Client: Which surface does this nanobody have to cover? The target is a protein with a type IV Mrr restriction endonuclease domain.

Target sequence: MTGYEFEHFLKTLFGKMGYRVEHTKLSGDQGADLIISKLGEKIVVQAKRQSAKINNKAIQQAVAAVKHYGADRGMVVTNSQFTRSAVELANSNNIELLNRSELQKLIGKYF

Starting nanobody: DVQLQASGGGSVQAGGSLRLSCVASQNVSSIPQMGWYRQVPGSQRERVALIKTLVIHYAGSVEGRFTISRDNAKNSIYLQMNNLKPEDSAVYYCRADKGGSYWGQGTQVTVSS

Consultant: The patch of interest combines helices, strands and their connecting loops, with both polar and hydrophobic side chains. The starting design has no reliable docked position. Every structure and change in binding here is predicted, and none is measured. Numbering runs sequentially along each chain, without an antibody scheme. Substitutions are always in the binder, and each candidate is built on and compared with the reference, the best design so far.

Client: P32, in CDR1, has no known contacts yet. Does P32E make the binder stickier?

Consultant: No, it is predicted to be less sticky. Glutamate adds charge and frees the backbone, but the binder remains unplaced, so contacts offer no explanation.

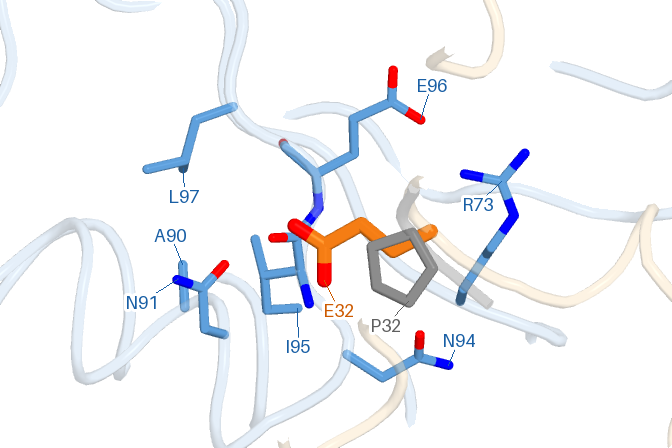
P32E near target R73, N94 and E96, with the old side chain gray, the new one orange and target residues blue. Throughout, dashed lines are the polar contacts of just the one model drawn; some don't hold up in repeat predictions, and the text doesn't count them.

Client: L54, in CDR2, also has no established partners. Is it correct that P32R/L54T outperforms the reference?

Consultant: Incorrect; it is predicted to underperform. The binding position stays uncertain. Neither charge tried at 32 has helped, although arginine's effect cannot be separated from threonine's.

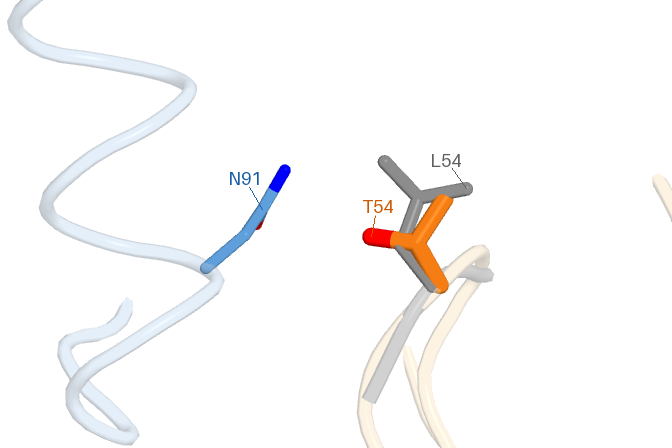
L54T near target N91, with the old binder laid onto the new pose.

Client: Could you check whether S29G/L54Y gives the target a stronger partner? CDR1's S29, like L54, has no assigned contacts.

Consultant: A weaker one, by prediction. A more flexible CDR1 and an aromatic ring in CDR2 still yield no dependable complex, leaving the cause open.

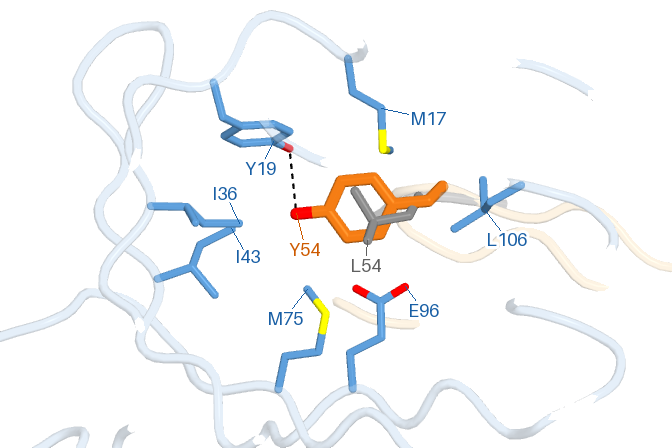
L54Y with target M17, Y19, M75 and L106.

Client: Say whether G99L raises binding. This CDR3 glycine has no known partner either.

Consultant: It doesn't; it lowers predicted binding. Leucine supplies hydrophobic bulk, but the binder finds no settled position.

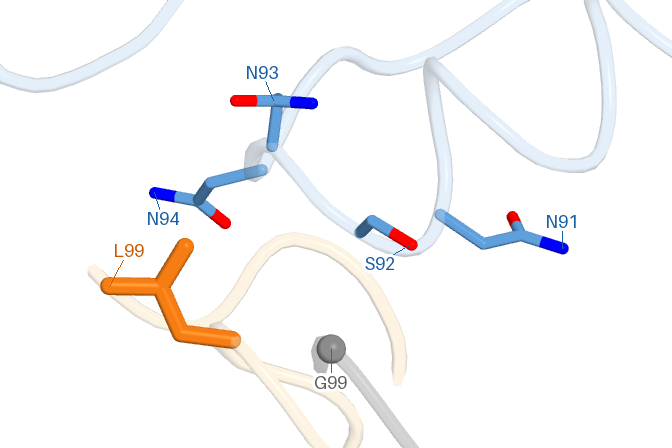
G99L beside target N91, S92, N93 and N94.

Client: At that same unplaced glycine, is G99Y an upgrade or a downgrade?

Consultant: A large predicted upgrade, and it becomes the reference. The binder now docks convincingly. Y99 lies against target N93 and N94, and its backbone hydrogen-bonds to that of target N91. A flat ring with a polar tip probably suits these asparagine amides better than branched leucine does, and may hold the loop where the backbones can pair.

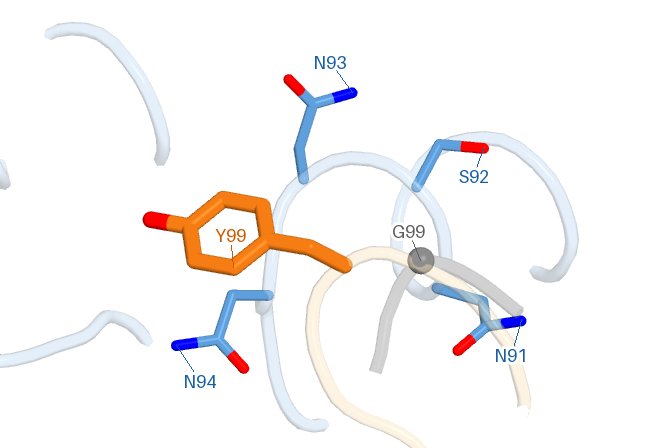
G99Y beside target N91, S92, N93 and N94.

Client: In this complex, L54 nestles among target F14, M17, Y19, M75 and L106. Does L54F make the binder stickier?

Consultant: No, far less sticky in the prediction. Phenylalanine touches the same hydrophobic residues, so the contacts don't explain the loss. The larger ring may be awkward to accommodate in this particular design.

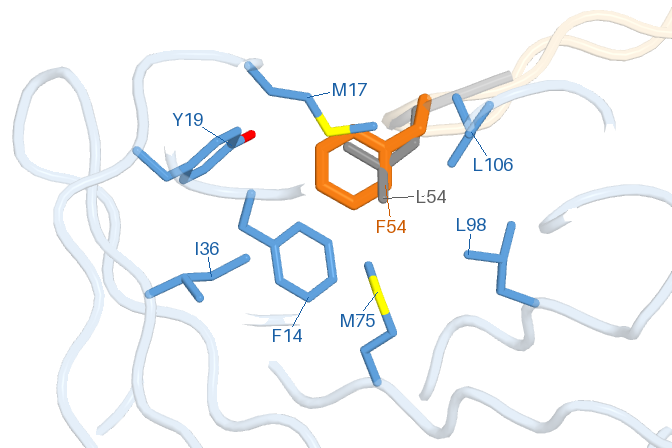
L54F among target F14, M17, Y19, M75 and L106.

Client: In CDR2, T53 hydrogen-bonds to target R73 and E96, while H57 rests against target E102 and hydrogen-bonds to it. Is it correct that T53W/H57D outperforms the reference?

Consultant: Incorrect; it is predicted to underperform badly, with no credible docking. Tryptophan replaces a small hydroxyl-bearing side chain with a bulky ring, and aspartate would bring negative charge toward E102. Either could be responsible.

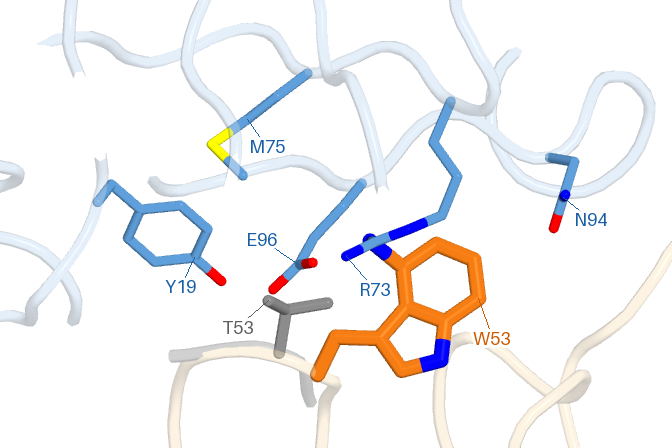
T53W near target R73, M75 and E96.

Client: G100, in CDR3, forms a backbone hydrogen bond with the backbone of target N91. Could you check whether G100S makes a stronger partner?

Consultant: A weaker one, as modelled. S100 keeps no consistent contact with the target. Glycine may permit a backbone shape or close approach that even serine hinders.

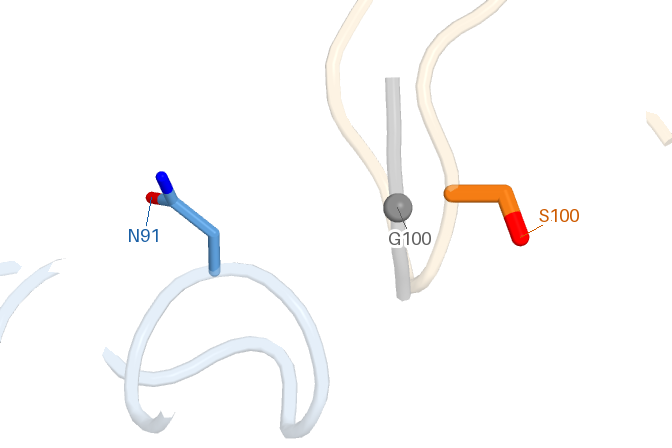
G100S near target N91.

Client: P32 now sits against target N94 and E96. Say whether P32N raises binding.

Consultant: It doesn't; predicted binding falls. Yet N32 hydrogen-bonds to target R73, N94 and I95, and binder S30 and K98 gain bonds to N94. The contacts don't account for the drop. Losing proline's rigidity or stripping water from polar groups might cost more than these bonds repay.

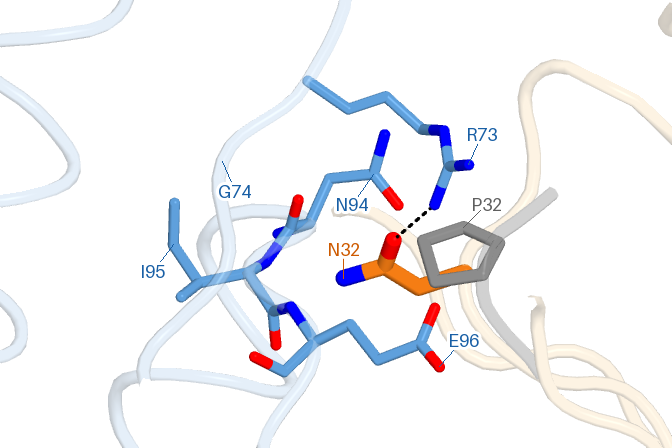
P32N with target R73, N94, I95 and E96.

Client: S30, in CDR1, only grazes target E41, R73 and N94, while Y99 contacts N91, N93 and N94. Is S30N/Y99S an upgrade or a downgrade?

Consultant: A steep predicted downgrade, and the docking becomes unreliable. Removing the ring that first settled the complex is the likelier cause, though S30N is not tested alone.

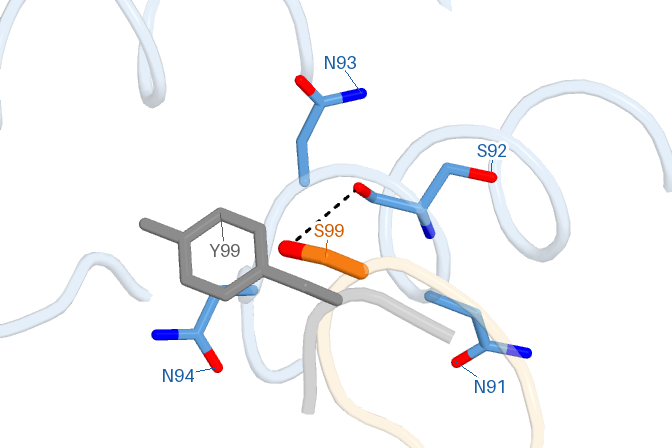
Y99S beside target N91, S92, N93 and N94.

Client: Besides that lightly engaged S30, CDR3's D97 and K98 just brush target N91 and N94. Does S30G/D97S/K98Y make the binder stickier?

Consultant: Yes, it is predicted to be stickier, and all three substitutions enter the reference. S97 hydrogen-bonds to target N91, Y98 leans on N94, and G30 remains peripheral. Neutral side chains may suit this asparagine-rich stretch better than loosely engaged charges, but no single substitution can take the credit.

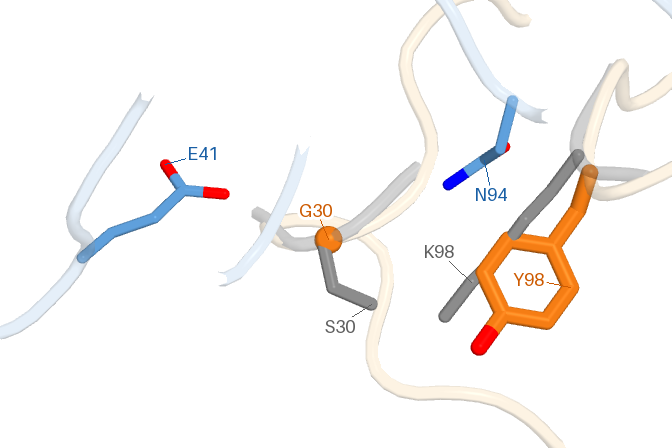
S30G and K98Y with target E41 and N94.

Client: K52, in CDR2, lies along target E96, hydrogen-bonds to the L97 backbone and forms a salt bridge with E102. Binder S97 bonds to target N91, and Y99 covers N93 and N94. Is it correct that K52L/S97L/Y99S outperforms the reference?

Consultant: Incorrect; it is predicted to fall far behind, without a trustworthy binding position. The leucines cannot make those side-chain bonds, and serine lacks the ring. Any of these losses could contribute.

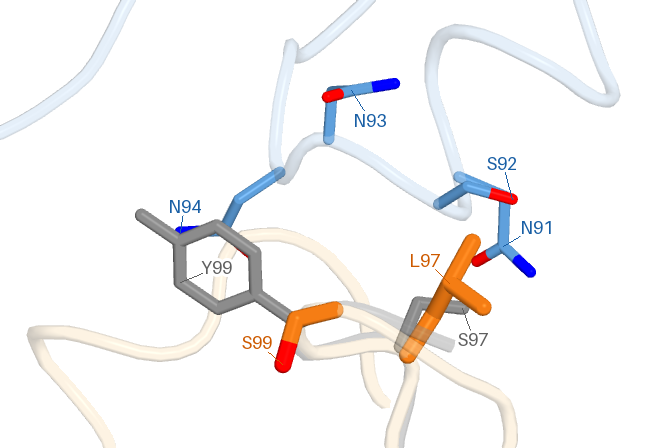
Y99S and S97L near target N91 to N94, with the variant laid onto the earlier design's pose.

Client: Y99 also makes a backbone hydrogen bond to target N94, and CDR3's S101 bonds to N91. Could you check whether Y99R/S101T gives a stronger partner?

Consultant: A much weaker one, the predictions say. T101 keeps the bond to N91, but R99 only skims target N91, S92 and N94. That suggests flexible arginine is a poor stand-in for the ring, although threonine's extra methyl could matter too.

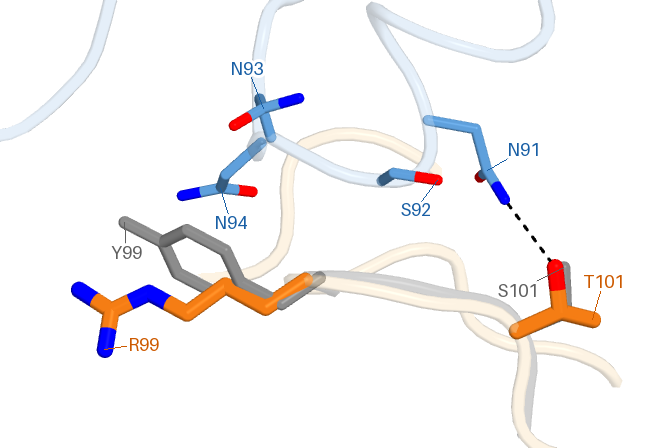
Y99R and S101T with target N91, S92, N93 and N94.

Client: P32 rests on target N94 and E96, L54 occupies the hydrophobic patch, and G100 pairs with the N91 backbone. Say whether P32T/L54I/G100H raises binding.

Consultant: It doesn't; it lowers predicted binding sharply and leaves the docking uncertain. Replacing G100 is suspect, given the result with serine. Threonine and isoleucine also branch close to the backbone and could disturb their loops.

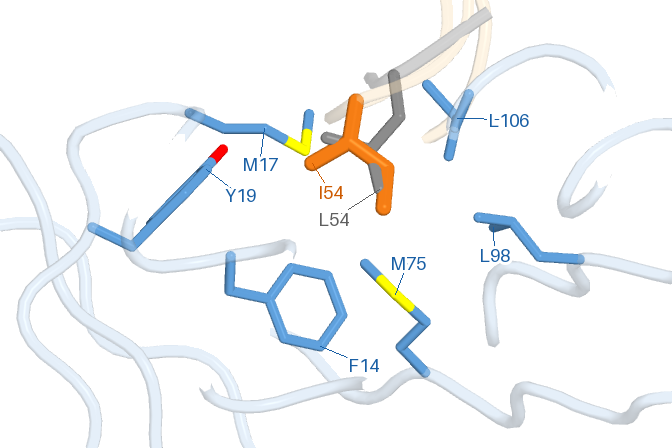
L54I among target F14, M17, Y19, M75 and L106.

Client: I56, in CDR2, hydrogen-bonds through its backbone to target K105. Y99 and G100 hold the stretch from target N91 to N94. Is I56Y/Y99N/G100Q an upgrade or a downgrade?

Consultant: A large predicted downgrade, with no dependable complex. Losing both the ring at 99 and the glycine at 100 could explain it, so this says little about I56Y.

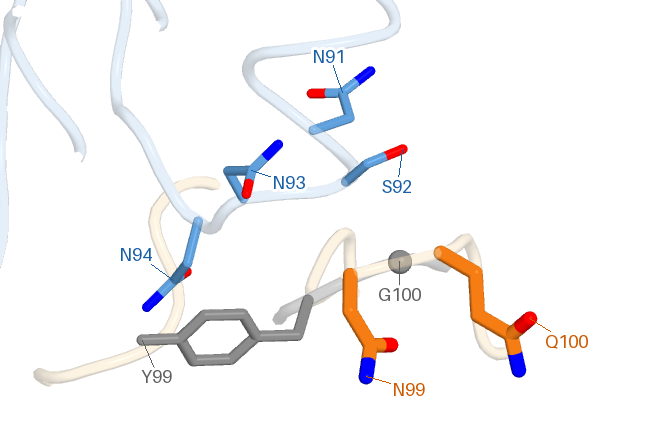
Y99N and G100Q beside target N91, S92, N93 and N94.

Client: V55, in CDR2, touches target L98, E102 and L106, next to I56 and its bond to K105. Does V55L/I56T make the binder stickier?

Consultant: No, about equally sticky by prediction, so the reference stays. L55 keeps target E102 and L106 but loses L98. T56 retains the K105 bond, which uses the binder's backbone and so plausibly tolerates a different side chain.

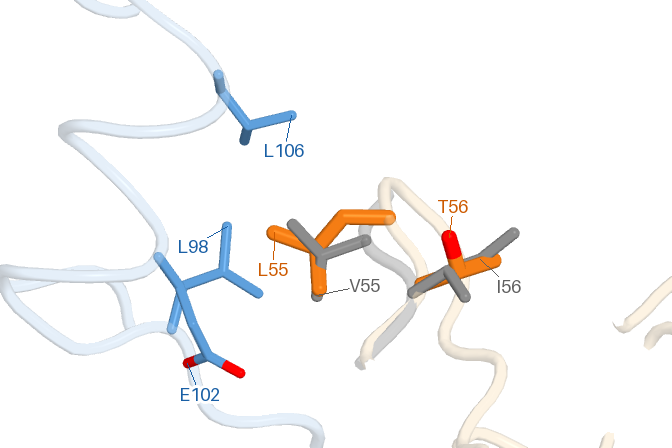
V55L and I56T with target L98, E102 and L106.

Client: P32 still lies against target N94 and E96, and L54 against F14, M17, Y19, M75 and L106. Is it correct that P32H/L54F outperforms the reference?

Consultant: Correct; it is predicted to outperform it and becomes the reference. H32 adds packing against target R73, the binder's G30 gains a backbone hydrogen bond to N94, and F54 keeps leucine's partners. L54F alone was strongly unfavorable earlier, so its effect may depend on H32 or on the intervening changes at 30, 97 and 98. Equally, histidine may outweigh a continuing cost, since P32H is never tested alone.

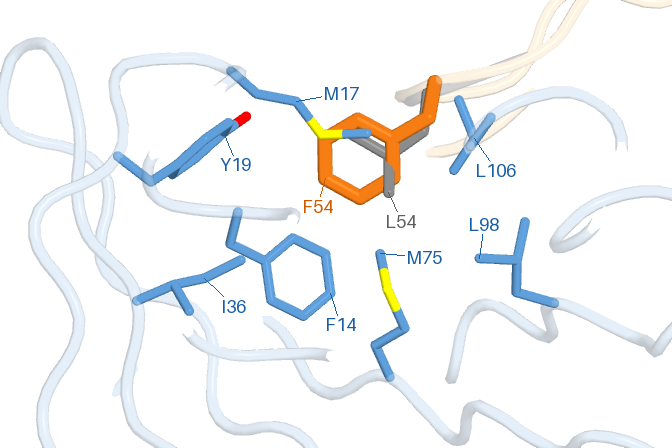
L54F among target F14, M17, Y19, M75 and L106.

Client: Which design is best overall?

Consultant: That one, carrying S30G/P32H/L54F/D97S/K98Y/G99Y. Its modelled interface is confident, and its predicted binding is far better than the start's.

Final nanobody: DVQLQASGGGSVQAGGSLRLSCVASQNVSGIHQMGWYRQVPGSQRERVALIKTFVIHYAGSVEGRFTISRDNAKNSIYLQMNNLKPEDSAVYYCRASYYGSYWGQGTQVTVSS

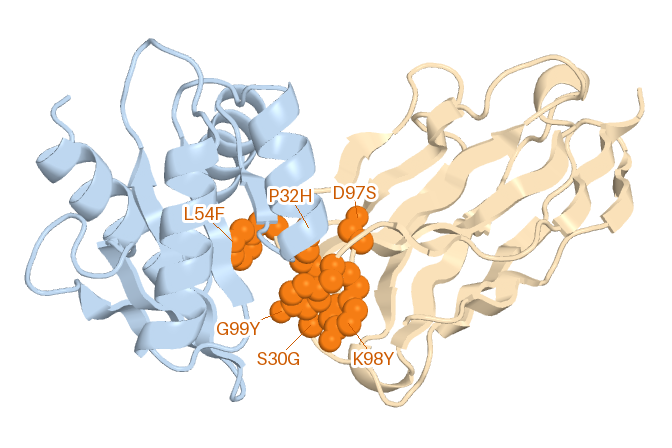
The whole final complex, with the target pale blue, the binder pale orange and side chains that differ from the start as orange spheres.

Client: What does this target want from a binder?

Consultant: Along target N91 to N94, the predictions favor tyrosine at binder position 99, the one improvement isolated here, followed by glycine at 100 for backbone pairing. Serines at 97 and 101 supply hydrogen bonds, and Y98 adds packing.

In CDR2, they favor keeping K52 and H57 facing target E102, and small, polar T53 between R73 and E96. Position 54 covers the hydrophobic patch with leucine or, in the final setting, phenylalanine. Position 55 offers a modest hydrophobic side chain, and 56 contributes through its backbone. In CDR1, the best design has G30 and H32 by target N94.

The predictions argue against replacing Y99 or G100 and, less directly, against bulk at 53, an acid at 57 or losing the charge at 52. They also caution against assuming that extra hydrogen bonds help, or that a substitution behaves the same in every background.